# Designing an antibody Fv against a HypC/HybG/HupF chaperone

The target was a bacterial hydrogenase formation chaperone of the HypC/HybG/HupF family.

Target sequence (residues written without a prefix): MCLALPGRVTAIMGDDPMMRIGKVAFSGVITEVNLCFVPDAKVGDYVLVHAGFAITTLDETAAARTFEYLHQERASTLLPES

Starting Fv (heavy chain H:, light chain L:, each numbered sequentially): VH: EVQLEQSGAELMKPGASVKISCKATGYTSPFYTMEWIKQRPGHSLEWIGEIDPLLGNTYYNEKVKGKVTFTADASSNTAYMQLSSLTSEDSAVYYCARTWKGNSYWGQGTTLTVSS VL: DIELTQSPATLSVTPGDSVSLSCRASQSIRDDLHWYQQKSHESPRLLIKYTSTLMSGIPSRFSGSGSGTDFTLSINSVETEDFGVYFCQQVITLPFTFGGGTKLDIK

Predicted starting complex, target first:
Amino acid sequence: MCLALPGRVTAIMGDDPMMRIGKVAFSGVITEVNLCFVPDAKVGDYVLVHAGFAITTLDETAAARTFEYLHQERASTLLPES
Amino acid sequence: EVQLEQSGAELMKPGASVKISCKATGYTSPFYTMEWIKQRPGHSLEWIGEIDPLLGNTYYNEKVKGKVTFTADASSNTAYMQLSSLTSEDSAVYYCARTWKGNSYWGQGTTLTVSS
Amino acid sequence: DIELTQSPATLSVTPGDSVSLSCRASQSIRDDLHWYQQKSHESPRLLIKYTSTLMSGIPSRFSGSGSGTDFTLSINSVETEDFGVYFCQQVITLPFTFGGGTKLDIK
Repeated sequence: MCLALPGRVTAIMGDDPMMRIGKVAFSGVITEVNLCFVPDAKVGDYVLVHAGFAITTLDETAAARTFEYLHQERASTLLPES
Repeated sequence: EVQLEQSGAELMKPGASVKISCKATGYTSPFYTMEWIKQRPGHSLEWIGEIDPLLGNTYYNEKVKGKVTFTADASSNTAYMQLSSLTSEDSAVYYCARTWKGNSYWGQGTTLTVSS
Repeated sequence: DIELTQSPATLSVTPGDSVSLSCRASQSIRDDLHWYQQKSHESPRLLIKYTSTLMSGIPSRFSGSGSGTDFTLSINSVETEDFGVYFCQQVITLPFTFGGGTKLDIK
């Protein structure tokens, strides 16, 4: 199973698109994430994060569906929590 | 279409607490992210903070630390802001809003008057 | 916190005039600036997102420009329904602060 976690961008640092770092909030935890694969990401966007990289952005509906899926998976898999 | 409906105006005494509600309608799934904005008469808009129940996160502007508490009920698509230890400085119109990705959904505002 | 300074505080004009409203940030906010209009006794209305993207239903006489720290809202040929208060908001980092507003008044 390939684990990608949804999070929300709370800050973006750096002007160079190839060196942009975002602060991404996950369930009570904020961590730094490389945004090089999502150059159009903005603060407030939901992103899927894998291996320290944001791999795609999500709209609100897709983010809500992803969280619903992960709630079901938490009963059978270990996920990061605050 | 998305609409935000806020609870009605409140007249309160200093030292009391009040809870303002904001119900989101027009969604087919739970609505999770909500921002709160304060506007005192003759003053600018003040961003108070946000609640993101999808992640279980809240953010409070440092200027309101200890004054406000955000909660949400995903089953009813309703967000709440509680203000405690009210003073005359808390008299304002309070808005809930959703501006994510440049969307512009604003509640009608809730007028709070705190007078002795 | 990022401070936004709007100028002028009040701008008095005659319908048909063209105007520019300024918003300056205390540090670079790239293009992450929104413009709102608030009429008396109403909720704010988003006019322009991300510096220059006009919201659906907003007249084309409104436009936005700028980047970094210096931003402008322009209204070509002001109409009577345009009078009110205009706010800028930065959306680059929490807390998403607002400017002090510019009141657009009829002269």

Every structure, gain, loss and neutral effect described here was computed, not measured.

## Trial 1

Adopting H:F31→W and H:E50→P was predicted to weaken the hold on the target. H:F31 had only grazed E60, but H:E50 had formed a salt bridge with R8. The variant could not be placed reliably. Proline cannot form that bridge and restricts the backbone, making it the likelier culprit.

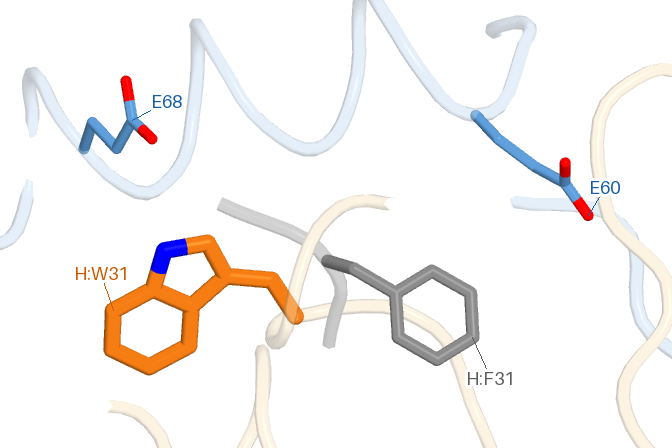
H:F31→W near target E60 and E68, with the old side chain gray, the new one orange and target residues blue. Dashes in these pictures mark polar contacts in a single prediction; the discussion ignores those that don't recur across predictions.

## Trial 2

The bottom line on H:L54→I and H:K101→R was greatly improved predicted binding. Leucine had rested against Y46 and F67. Isoleucine, which branches closer to the backbone, kept Y46 and exchanged F67 for helix residues E60, A63 and A64. Lysine had scarcely reached D45, whereas arginine lay against it and formed a salt bridge. Either swap could explain the gain, and both entered the working design.

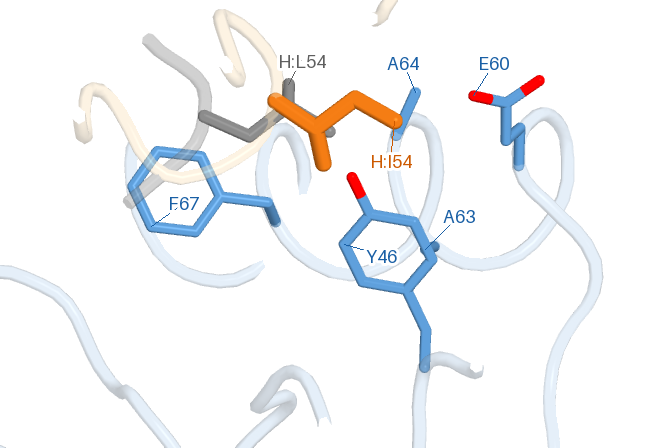
H:L54→I with target Y46, E60, A63, A64 and F67.

## Trial 3

With H:I54→M, H:L55→W and H:W100→H, the modelled hold loosened. Methionine lost E60 and A64 while reaching P6 and F67, and the bulky H:W55 left Y46 and F67 for P6 and F26. Histidine hydrogen-bonded to G44 and D45 but gave up R8 and V43. The new contacts apparently did not repay the lost packing.

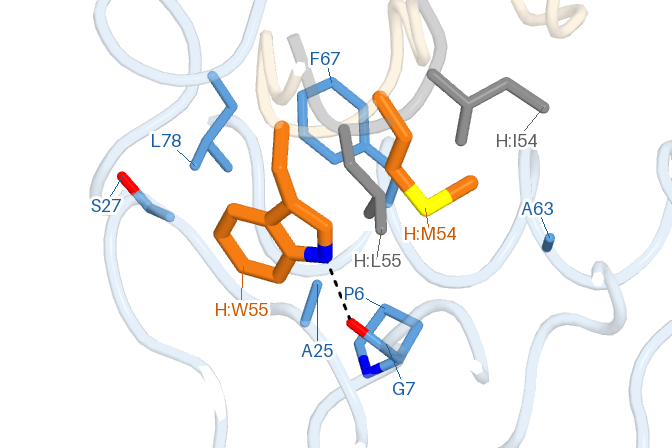
H:L55→W and H:I54→M among target residues including P6, S27, A63 and F67.

## Trial 4

Predicted binding improved after L:V91→S, which joined the working design. Valine and the smaller, polar serine both merely brushed V43, so the contacts did not explain the gain.

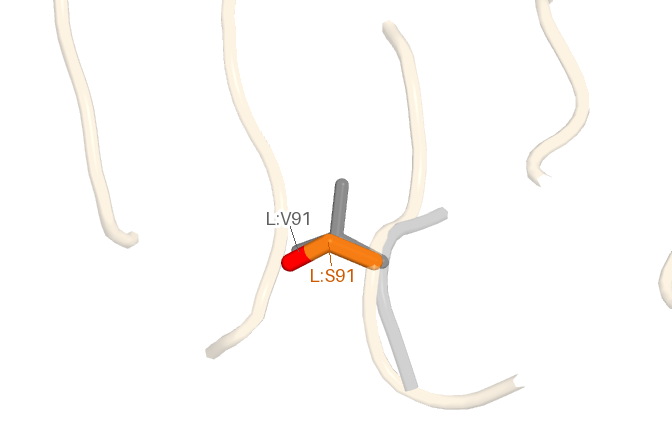
L:V91→S, with no target residue close enough to draw.

## Trial 5

Were H:I54→L and H:N57→D adopted, the target would be held more weakly, according to the prediction. Leucine traded E60 for F67. Asparagine had hydrogen-bonded to the backbone of F26 and G28, whereas aspartate kept only the G28 bond and leaned on S27. Aspartate's side chain normally cannot donate a hydrogen bond, which may have contributed.

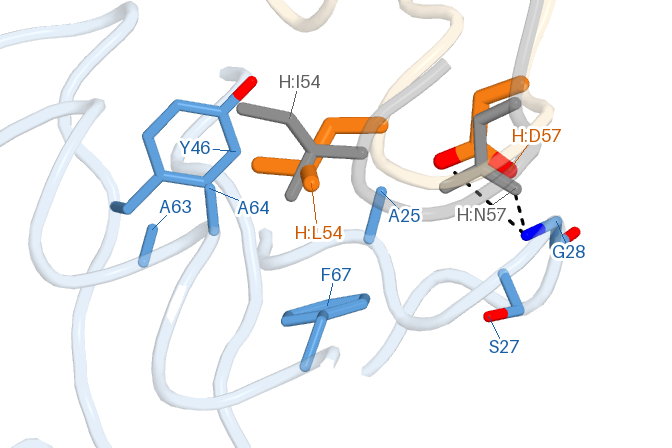
H:I54→L and H:N57→D with target residues including S27, G28, Y46 and F67.

## Trial 6

For H:T28→S, H:G56→D and H:W100→K, the computed verdict was improved binding, and all three were kept. Neither H:28 nor H:56 made lasting target contact, before or after. Tryptophan had lain against G44, while lysine only skimmed E60. Elsewhere, H:T33 switched its hydrogen bonding from E60 to Y46, H:L55 reached R8, and L:D31 lost its salt bridge with K42. A positive charge near acidic E60 may have helped, but no swap was isolated.

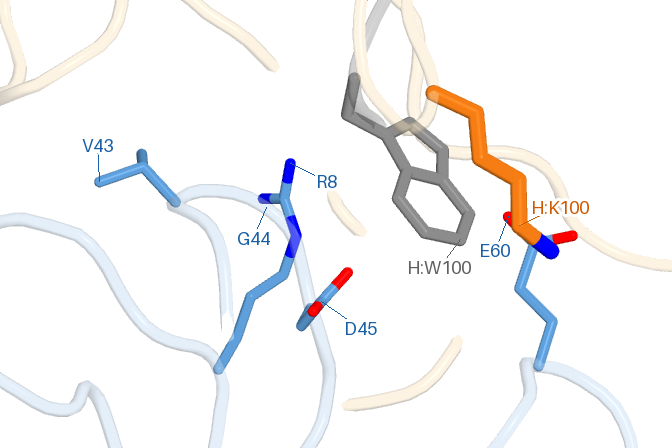
H:W100→K with target R8, V43, G44, D45 and E60.

## Trial 7

With H:S29→R, H:I54→F and L:L94→Y, the predicted hold loosened sharply. Arginine gained only glancing contacts around T61 and R65. Tyrosine preserved the backbone hydrogen bond to T10 and added V43. Phenylalanine kept A64 and reached F67 but lost Y46, E60 and A63, suggesting that its ring fitted poorly where isoleucine had sat.

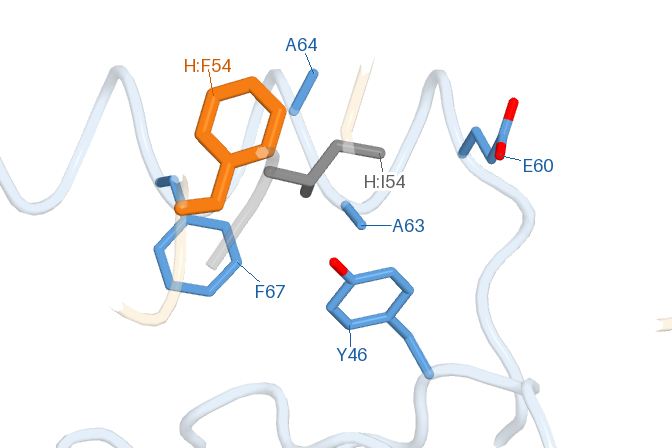
H:I54→F with target Y46, E60, A63, A64 and F67.

## Trial 8

Computed binding remained comparable after H:Y32→F, so the working design stood. Both rings only grazed E60, and the hydroxyl appeared dispensable. H:T33 lost its hydrogen bond to Y46 without evident cost.

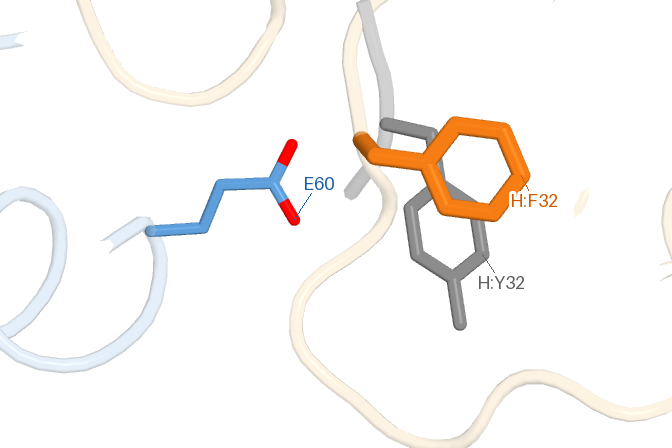
H:Y32→F beside target E60.

## Trial 9

Adopting H:Y32→I and H:N57→Q was expected to leave the target held about equally tightly, and neither was kept. Isoleucine lost the faint E60 contact, while H:Y27 gained a hydrogen bond there. The longer glutamine stayed against S27 but bonded to the backbone of A25 instead of G28, suggesting that either amide could find a partner.

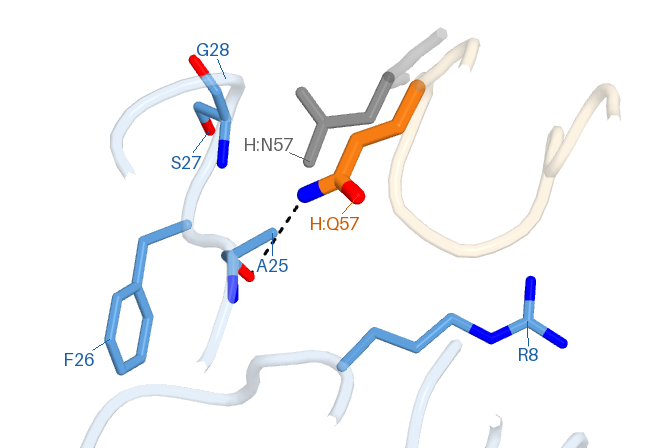
H:N57→Q with target R8, A25, F26, S27 and G28.

## Trial 10

The bottom line on H:D52→K, H:I54→V and L:S91→N was far poorer predicted binding. No dependable arrangement of the complex emerged. H:D52 had hydrogen-bonded to Y46, H:I54 had spanned Y46 and the helix, and L:S91 had hardly met V43. Lysine probably brought an unfavorable positive charge near R8, and valine offered less packing surface, but their effects could not be separated.

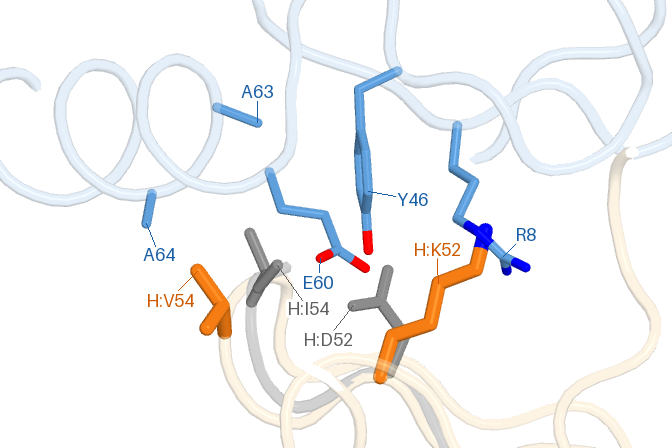
H:I54→V and H:D52→K laid onto the earlier design's pose, with target R8, Y46, E60, A63 and A64.

## Trial 11

With H:Y32→F and H:N103→D, the modelled hold was essentially unchanged, and the working design stayed as it was. Phenylalanine again brushed E60, and H:T33 again lost its bond to Y46. Neither residue at H:103 engaged the target steadily, which may explain why the added charge mattered little.

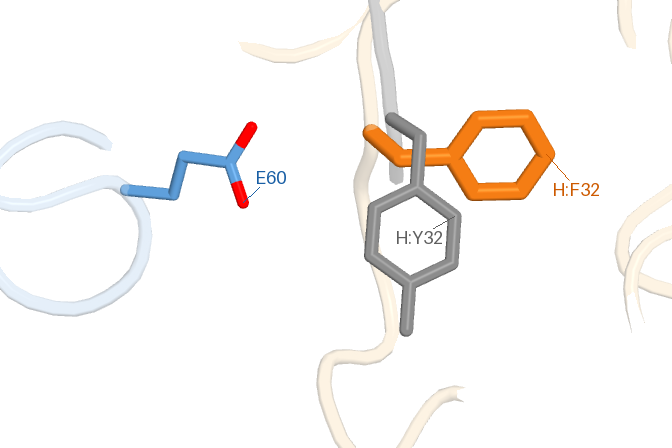
H:Y32→F with target E60.

## Trial 12

Predicted binding deteriorated greatly after H:T33→Q, H:L55→D and L:R30→W. H:L55 had nestled among P6, G7, R8, Y46 and F67, whereas aspartate retained only a trace of contact with F67. Glutamine kept a bond to Y46 and added one to G44 but left R8. Tryptophan moved from I12 to P17 and R20, removing a positive charge near R20 and K42. The binder shifted, and H:I54 lost most of its packing. Placing a charge in a largely nonpolar site was a plausible cause.

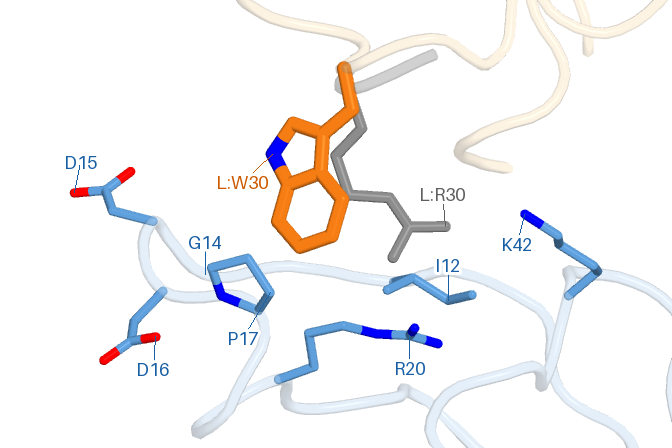
L:R30→W with target residues including I12, P17, R20 and K42.

## Trial 13

Were H:S29→Y, L:Y50→N and L:L94→Q adopted, the predicted hold would be far weaker. The variant had no trustworthy placement. Previously, H:S29 had been clear of the target, L:Y50 had rested against K42, and L:L94 against T10. Polar amides may have sacrificed that light-chain packing, though the added bulk at H:29 could also have mattered.

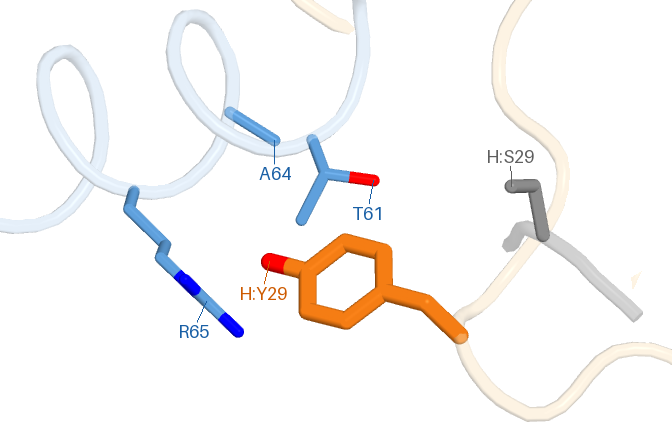
H:S29→Y near target T61, A64 and R65.

## Trial 14

For H:I54→L, H:K100→Y and H:R101→K, the computed verdict was poorer binding. Leucine again exchanged E60 for F67, and tyrosine, like lysine before it, only skimmed E60. H:K101 lost arginine's salt bridge with D45 and its contact with K42. Undoing both swaps from trial 2 supported their joint value without separating them.

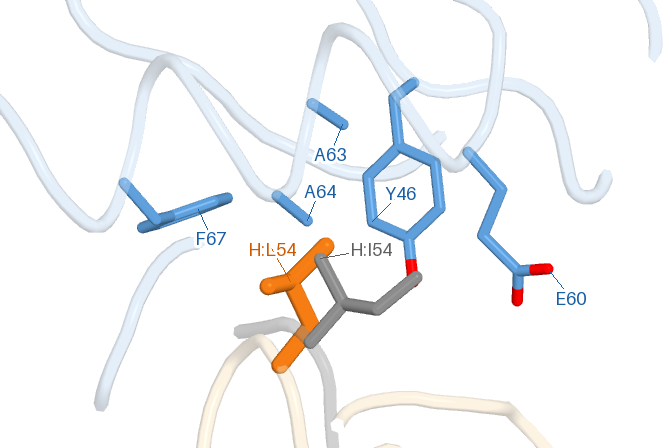
H:I54→L with target Y46, E60, A63, A64 and F67.

## Trial 15

With H:Y32→F, H:M34→I and L:D31→N, the predicted hold tightened, and all three were kept. H:F32 still only grazed E60, and the other two positions had no lasting target contact before or after. However, H:P30 now settled against E60, T61 and A64, suggesting an indirect adjustment of CDR-H1. Since H:Y32→F alone had been neutral, the gain probably needed at least one of its companions.

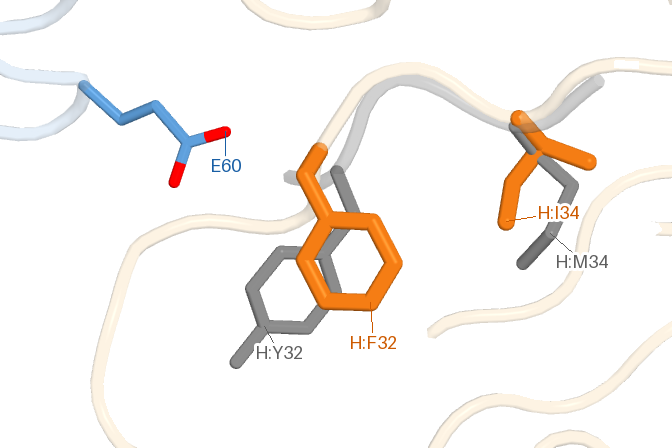
H:Y32→F and H:M34→I with target E60.

## What this target wants from a binder

The working design after trial 15 was the best overall, with a confidently modelled interface and far better predicted binding than the start. It carried H:T28→S, H:Y32→F, H:M34→I, H:L54→I, H:G56→D, H:W100→K, H:K101→R, L:D31→N and L:V91→S.

Final sequence: VH: EVQLEQSGAELMKPGASVKISCKATGYSSPFFTIEWIKQRPGHSLEWIGEIDPILDNTYYNEKVKGKVTFTADASSNTAYMQLSSLTSEDSAVYYCARTKRGNSYWGQGTTLTVSS VL: DIELTQSPATLSVTPGDSVSLSCRASQSIRNDLHWYQQKSHESPRLLIKYTSTLMSGIPSRFSGSGSGTDFTLSINSVETEDFGVYFCQQSITLPFTFGGGTKLDIK

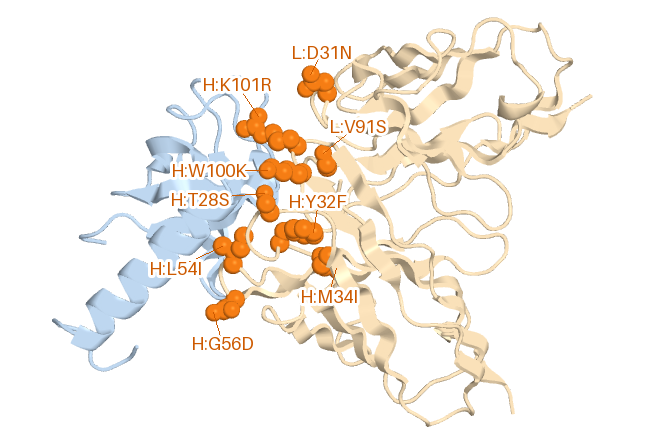
The final complex, with the target pale blue, the binder pale orange and side chains that differ from the start as orange spheres.

The predictions favored aliphatic side chains in CDR-H2, with H:I54 between Y46 and the helix, and H:L55 against P6, G7, Y46 and F67. They also favored complementary charges: acidic H:E50 and H:D52 near R8, H:R98 opposite E60, and H:R101 opposite D45. H:T33 and an amide at H:57 supplied hydrogen bonds, while H:P30 extended the helix contact.

In the light chain, the favored design placed aromatic L:Y50 against K42 and L:F96 against V43, with L:I92 and L:L94 making backbone hydrogen bonds to I12 and T10. Serine was preferred to valine at L:91, the only gain traced to a single swap.

The predictions argued against replacing H:I54, putting bulk or charge at H:55, removing the acids near R8, or exchanging light-chain packing residues for polar amides. Those warnings all came from combined swaps, so each remained an inference about its position.